Biochemist: This site on a hydrogenase maturation protease from the TACK group mixes greasy side chains with many carboxylates, and burying a carboxylate without a partner is costly. Our nanobody has to cope with both.

The target is: MPEIVVLGIGNDYIGNDSIGVIVARKLRERLPSSVTVMECPSAFDALMNSPDCDIMIIIDSFLSEEPGSLLVEIHERIDEEGHGASQVDPHGIDVDKLMDLIWFFKKSLKKIVFIGVGVDKVDLSEGIAPAVSHGIELAVDLIANEISKLSRE

The starting binder is: DVQLVESGGGLVNPGGSLRLSCAASGRTSSIKLDGWFRQAPGKEREFVVAIYSSGTTFDAVSLEGRFTISRDNAKNTVYLQINSLRPEDTAVYYCASGTSRRLIVGSKGADFDYWGQGTLVTVSS

Predicted starting complex, target first:
């Protein structure tokens, strides 16, 4: 079984900034203790404080006209010779630059799985809309199912 | 120029299985993602399953693992294996390819650049 780290990006405050943390907390309840689950206030905190691993799953929100939609982006070390299109996450971090830094510092890392839950505003401190809550549950199911498949191999 | 042609559609009984093929020509190393979508009568096109250039796959959770994508690089062909067919699986099935690694689950496929013409799968009652 590969070494897997799950990183929920965001903080404990109410609103869409907490999406990655909420998903990570729900996953911690469903995943075996062999999977490292971390809550990180920023992508740079995740980079600096997470352990090296074979597979890194990064969970955050992303801007979308369809709240609750799920973005999946899979990046593999051998495929990172050029940069494809990327987007700036709601926290102002260029995803391509983050990916380059992760590859540079995480020497065992083979695969990065970015999972985004769609939100229509960067800062929704007034609460989480029902569509976004549904998207959170879908993200939890998607990630748990993928990790379960890796465990059976 | 990438061109995609689906084949293998037809009439099948419930509980049966079917394998669809998507033959690609003009495929380049810039293609990062291949996928299958479907459109049932009167409905919007929906995501079924995708495969990354690495071989990693993602499927729609609502389809309960009945849909499996695979790729034969030697033949430039992407396959869709459909098992335990149900009448609600009746749809036109489309293959698609994209230069982006970006996949939005449940979307109509806006991030895919190349599309086939579709092949009809009909599941009888």
């Amino acid at each position: 079984m590969p070494e897997i780290v799950v990183l929920g990006i965001g903080n404990d405050y109410i609103g869409n900034d907490s999406i990655g943390v909420i998903v990570a907390r729900k996953l911690r309840e469903r995943l075996p203790s062999s999977v490292t689950v971390m809550e990180c206030p920023s992508a740079f905190d995740a980079l600096m404080n997470s352990p090296d691993c074979d597979i890194m799953i990064i969970i955050d929100s992303f801007l979308s006209e369809e709240p609750g939609s799920l973005l999946v982006e899979i990046h593999e070390r051998i495929d990172e010779e050029g940069h494809g299109a990327s987007q700036v996450d709601p926290h102002g971090i260029d995803v391509d630059k983050l990916m380059d830094l992760i590859w540079f510092f995480k020497k065992s890392l083979k695969k990065i799985v970015f999972i985004g839950v769609g939100v229509d505003k960067v800062d929704l401190s007034e609460g989480i809309a029902p569509a976004v809550s549904h998207g959170i549950e879908l993200a939890v199911d998607l990630i748990a199912n993928e990790i379960s498949k890796l465990s059976r191999e | 120029d990438v061109q995609l042609v689906e084949s293998g559609g037809g009439l099948v009984n419930p509980g049966g299985s079917l394998r669809l093929s998507c033959a690609a020509s003009g495929r380049t190393s810039s293609i990062k993602l291949d996928g299958w979508f479907r459109q049932a009568p009167g409905k919007e096109r929906e995501f079924v399953v995708a495969i990354y250039s690495s071989g990693t796959t993602f499927d729609a959770v609502s389809l309960e693992g009945r849909f499996t994508i695979s790729r034969d690089n030697a033949k430039n062909t992407v396959y869709l294996q459909i098992n335990s067919l149900r009448p609600e699986d009746t749809a036109v099935y489309y293959c698609a390819s994209g230069t982006s690694r970006r996949l939005i689950v449940g979307s109509k496929g806006a991030d895919f650049d190349y599309w086939g013409q579709g092949t009809l799968v009909t599941v009888s009652s």

Structural biologist: All structures and binding changes here are computational predictions, not observations. Numbering runs sequentially along each chain, with no antibody scheme. The binder's CDR3 pairs with the target strand at Leu70 and Val72, while CDR2 lies over the target's Ile74 and Glu76. The best design so far serves as the reference.

Biochemist: What does Ser53Asp/Leu103Pro do?

Structural biologist: The predicted effect is strongly negative, and no reliable pose emerges. In the reference, Ser53 hydrogen-bonds to the target's Asp79, and Leu103 pairs its backbone with the target's Val72. Aspartate would face a like charge, and proline lacks an amide hydrogen for strand pairing, so either could be responsible.

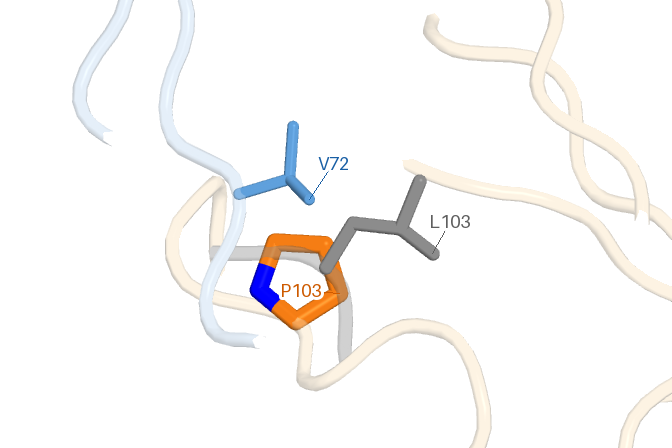
Leu103Pro beside the target's Val72, with the old side chain gray, the new one orange and target residues blue. In every panel, a dashed line is a polar contact in that particular model; the discussion ignores those that don't recur across predictions.

Biochemist: And Ser53Asp/Arg102Asn/Leu103Thr?

Structural biologist: Predicted binding is greatly reduced, again without a trustworthy pose. Threonine can still pair backbones, so suspicion falls on the recurring Asp53. But the shorter side chains at 102 and 103 might also give up packing on the target's Leu71 and Val72.

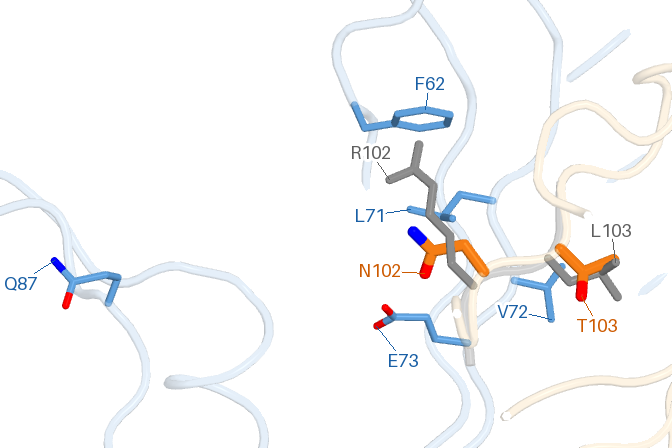
Arg102Asn/Leu103Thr near the target's Leu71, Val72 and Glu73.

Biochemist: What about Thr56Gln/Ile104Leu?

Structural biologist: It is computed to be unfavorable. Thr56 rests on the target's Ile74 and hydrogen-bonds to its Glu76 and Lys111; the longer glutamine trades Glu76 for Glu146. Leu104 packs against the target's Phe62 and Leu71, where isoleucine only grazes the strand. The added packing apparently does not rescue the pair.

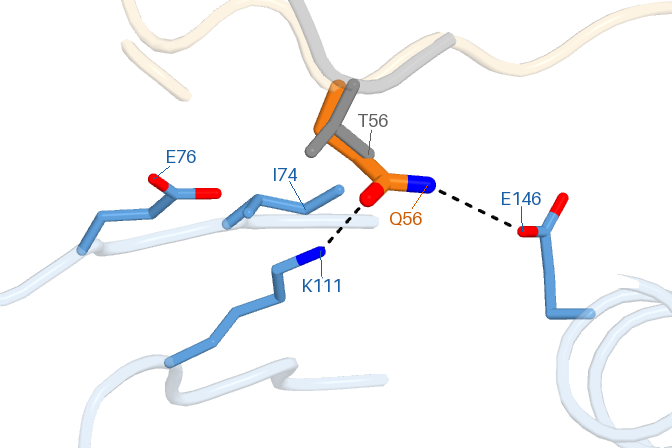
Thr56Gln among the target's Ile74, Glu76, Lys111 and Glu146.

Biochemist: How does Thr56Ile/Leu103Met fare?

Structural biologist: This pair is expected to hurt. Ile56 still covers the target's Ile74 but has no hydroxyl for its Glu76 and Lys111, and the binder's Ser54 also loses its bond to Glu76. Met103 keeps the backbone pairing without packing on the target's Val72. New hydrogen bonds elsewhere seem not to compensate.

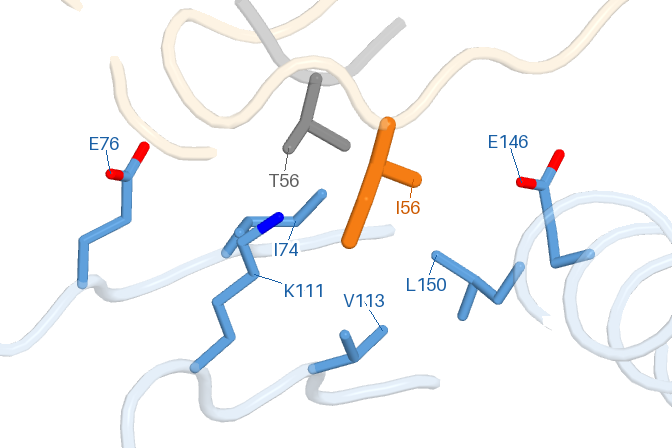
Thr56Ile beside the target's Ile74, Glu76 and Lys111.

Biochemist: What happens with Ser54Gly/Thr57Leu/Phe58Ile?

Structural biologist: Predicted binding is improved, and this becomes the reference. Where Ser54 bonds to the target's Glu76, Gly54 uses its backbone to reach both Glu76 and Asp79, perhaps because glycine lets the turn fit closer. Phe58 lies on the target's Val72 and Leu142, whereas Ile58 meets Val72, Ile74 and Glu146. Position 57 hardly engages either way. The credit cannot be divided.

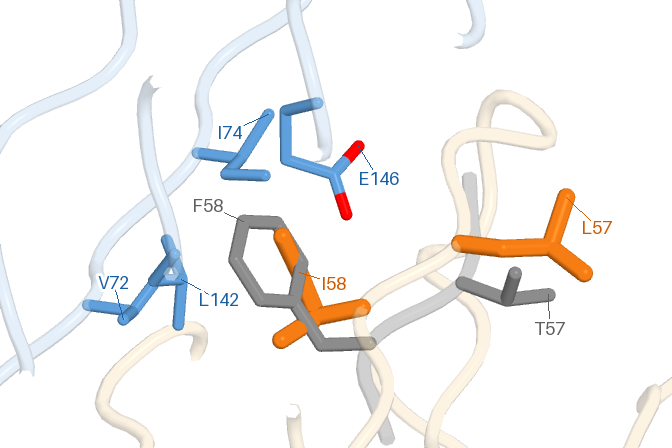
Phe58Ile/Thr57Leu near the target's Val72, Ile74, Leu142 and Glu146.

Biochemist: From there, Ile58Lys/Asp59Tyr/Ile104Val?

Structural biologist: The design is far inferior by the score. Lys58 finds no stable contact, plausibly because a charge suits that greasy patch poorly. Tyr59 gives up the salt bridge to the target's Lys149 and settles against its Ile74, Lys111 and Glu146. Val104 still touches the target's Leu71, but the binder shifts, and positions 53, 54 and 56 lose contacts.

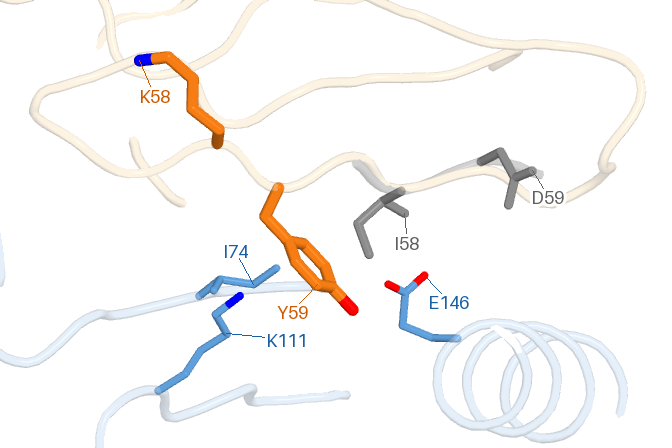
Asp59Tyr/Ile58Lys near the target's Ile74, Lys111 and Glu146, with the old binder laid onto the new pose.

Biochemist: And Gly55Ser/Ile58Glu/Arg102Thr?

Structural biologist: The predicted effect is negative. Ser55 and Thr102 gain hydrogen bonds to the target's Glu76 and Glu73, respectively, but Glu58 loses the isoleucine's packing. The pose moves again, with the same losses at 53, 54 and 56. Both charges tried at 58 accompany a shift, which suggests the position needs a nonpolar group.

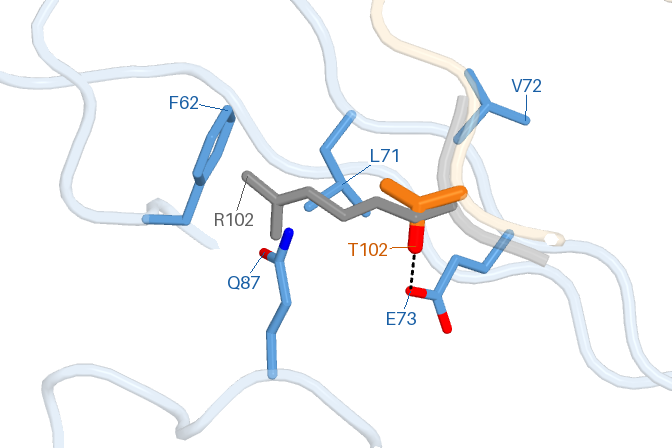
Arg102Thr beside the target's Leu71 and Glu73.

Biochemist: What of Ile58Leu/Ile104Leu?

Structural biologist: Predicted binding is reduced. The binder slides, taking Leu58 away from the target's Val72 and Ile74 toward its Ile55, Ile57 and Val113, and CDR2 loses bonds to the target's Glu76 and Asp79. Leu104 adds the target's Phe62 to its Leu71 contact. These contacts do not reveal which replacement drives the slide.

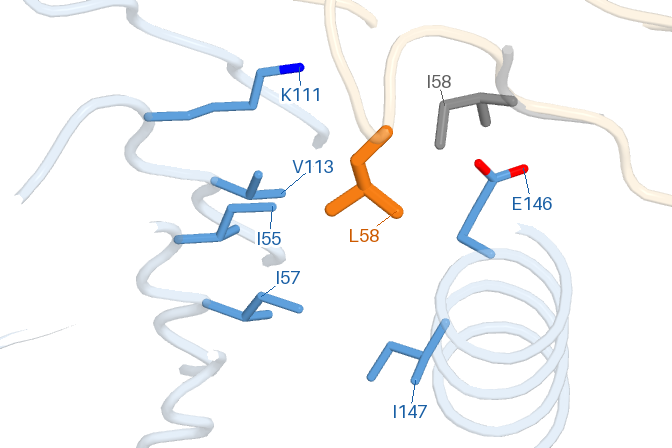
Ile58Leu near the target's Ile55, Ile57, Val113 and Glu146, with the old binder laid onto the new pose.

Biochemist: How about Leu57Thr/Ser107Thr?

Structural biologist: That is expected to help, and both replacements carry forward. Leu57 only brushes the target's helix, whereas the restored threonine hydrogen-bonds to its Lys149 through both backbone and side chain. Thr107 goes from serine's lack of contact to skimming the target's Glu66. Position 57 is the likelier contributor, though it is not isolated.

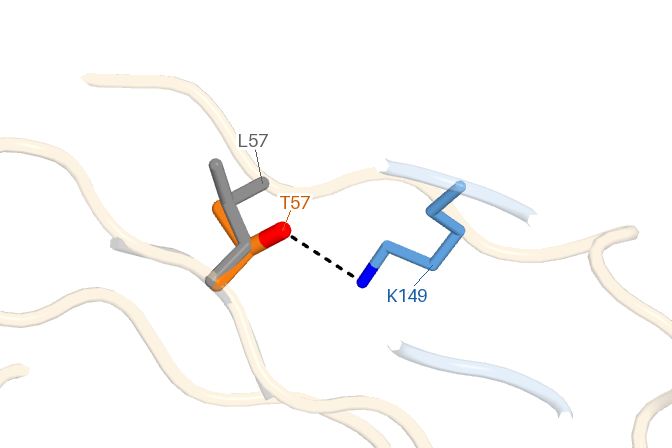
Leu57Thr beside the target's Lys149.

Biochemist: What does Tyr52Phe/Ile104Leu give?

Structural biologist: It is inferior to the reference by the score. Phe52 packs on the target's Val72 and Ile74 but lacks the hydroxyl to bond with the Val72 backbone. Leu104 keeps the target's Phe62 and Leu71, losing the Leu70 contact that isoleucine makes in this reference. Leu104 has appeared in three losing designs, but never alone, so the hydroxyl's share is uncertain.

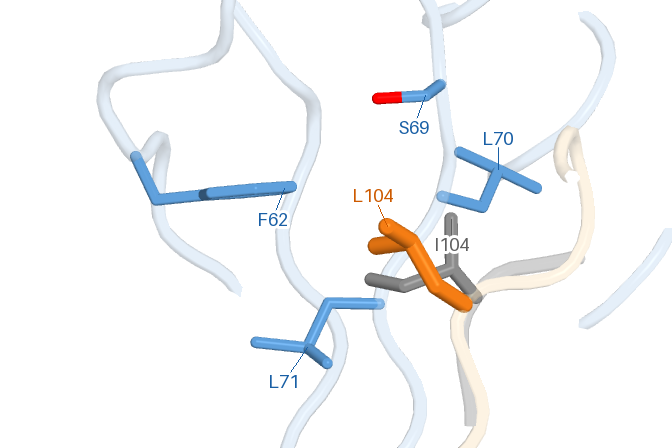
Ile104Leu against the target's Phe62, Leu70 and Leu71.

Biochemist: And Ile58Leu/Gly98Ser?

Structural biologist: The pair is computed to be favorable and becomes the reference. This time Leu58 stays on the target's Val72 and Glu146, exchanging Ile74 for Leu142. The binder's Arg101 gains a salt bridge to the target's Glu76, although Thr57 loses its backbone bond. Position 98 makes no lasting contact before or after, so any effect is probably indirect. Leucine at 58 evidently depends on its context.

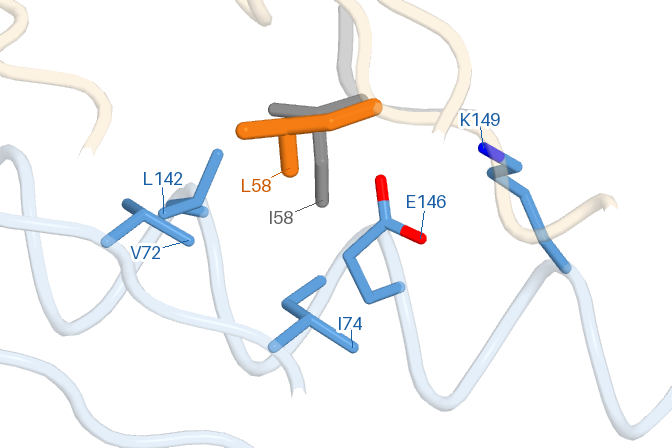
Ile58Leu among the target's Val72, Ile74, Leu142 and Glu146.

Biochemist: What about Arg101Tyr/Leu103Ala/Lys108Thr?

Structural biologist: Predicted binding is sharply reduced. Arg101 forms salt bridges with the target's Glu76, Asp79 and Glu80 and bonds to its Ile74 backbone; tyrosine retains only the packing on its His75. Ala103 preserves the strand pairing, while Thr108 loses lysine's contact with the target's Glu66. Removing two positive charges from an acidic interface is a plausible cause.

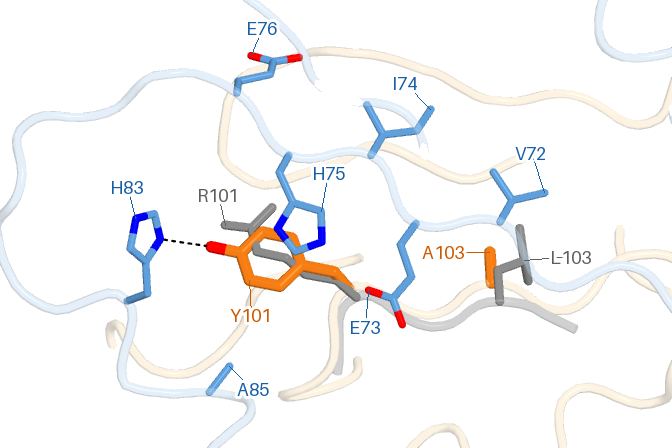
Arg101Tyr/Leu103Ala along the target's Val72, Ile74, His75 and Glu76.

Biochemist: And Thr57Pro/Leu58Phe/Arg101Met?

Structural biologist: These are expected to hurt badly. Met101 has length but no charge, and likewise keeps only the target's His75. The binder's Gly54 and Gly55 lose their bonds to the target's Glu76, as they do with Tyr101. Phe58 matches leucine's contacts, and Pro57 remains peripheral, though it may strain the loop. The shared loss of arginine is the leading suspect.

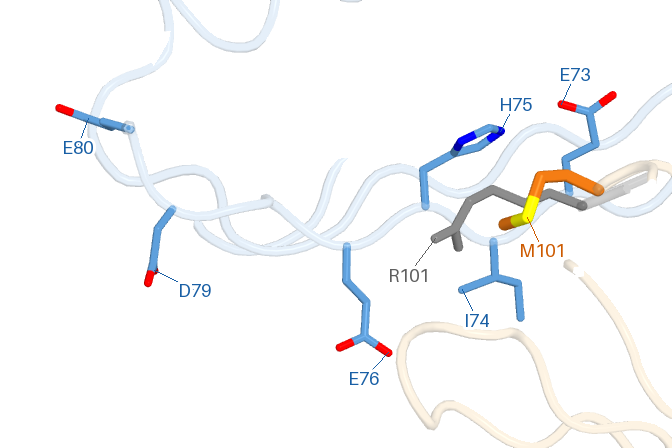
Arg101Met near the target's His75, Glu76, Asp79 and Glu80.

Biochemist: How does Gly54Asp/Arg102Lys do?

Structural biologist: It is computed to be highly unfavorable. Lys102 packs on the target's Leu71 and Glu73 just as arginine does. Asp54 gains a salt bridge to the target's Lys111, but puts a carboxylate beside its Glu76, where glycine offers a backbone hydrogen bond. The binder's Ser53, Gly55 and Thr56 lose bonds too, so repulsion probably unsettles the turn.

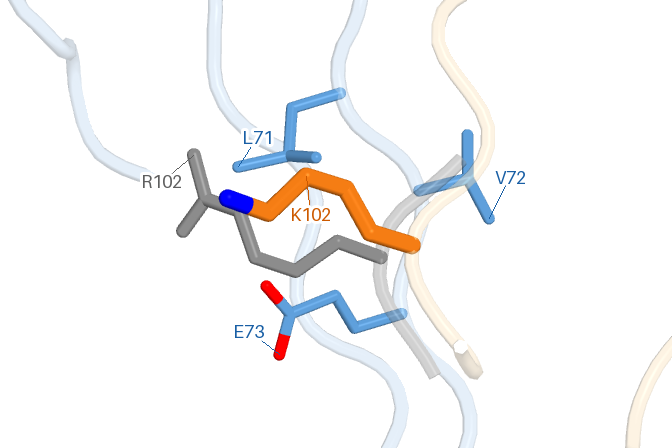
Arg102Lys beside the target's Leu71 and Glu73.

Biochemist: What comes of Ser53Tyr/Lys108Arg?

Structural biologist: The predicted effect is negative. Tyr53 leans on the target's Asp79 without serine's hydrogen bond, and Arg108 makes lighter contact with the target's Glu66 than lysine does. The binder's Gly55 and Arg101 also lose their links to the target's Glu76, perhaps because the ring crowds that corner.

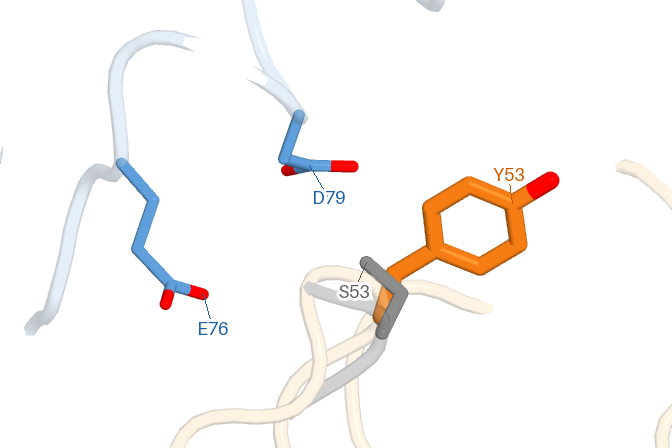
Ser53Tyr near the target's Glu76 and Asp79.

Biochemist: Which design is best overall?

Structural biologist: The one carrying Ser54Gly/Phe58Leu/Gly98Ser/Ser107Thr, with position 57 back at its original threonine. Its predicted binding is far better than the start's, and its interface is modelled with confidence.

Its sequence is: DVQLVESGGGLVNPGGSLRLSCAASGRTSSIKLDGWFRQAPGKEREFVVAIYSGGTTLDAVSLEGRFTISRDNAKNTVYLQINSLRPEDTAVYYCASSTSRRLIVGTKGADFDYWGQGTLVTVSS

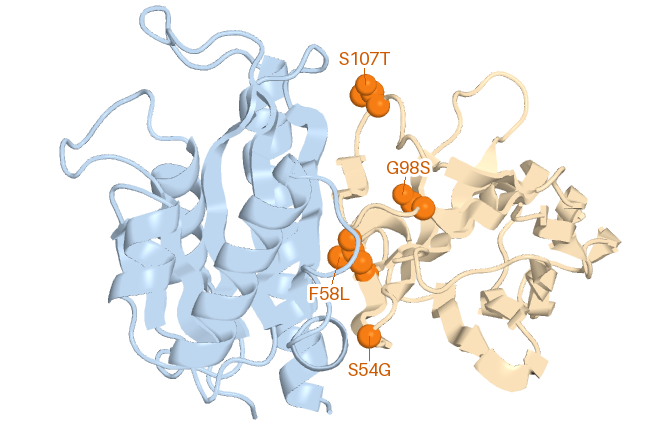
The final complex, with the target pale blue, the binder pale orange and side chains that differ from the start as orange spheres.

Biochemist: So what does this target want from a binder?

Structural biologist: The predictions favor three features, all inferred from replacements made in combination. One is backbone pairing from binder positions 103 and 105 to the target's Val72 and Leu70, with Tyr52 adding a hydrogen bond and isoleucine kept at 104.

Another is a set of partners for the target's acidic cluster of Glu76, Asp79 and Glu80: arginine at 101, small hydroxyl-bearing side chains at 53 and 56, and glycines at 54 and 55 that present their backbone.

The third is a nonpolar side chain at 58, leucine in the best design, over the target's Val72 and Leu142. At the edges, the binder's Asp59 meets the target's Lys149, and its Lys108 meets the target's Glu66.

The predictions argue against acids at 53 or 54, charge at 58, uncharged residues at 101 and proline in the pairing strand, and they cast doubt on bulk at 53 and leucine at 104. New contacts rarely seem worthwhile when they cost CDR2 its hold on the target's Glu76 and Asp79.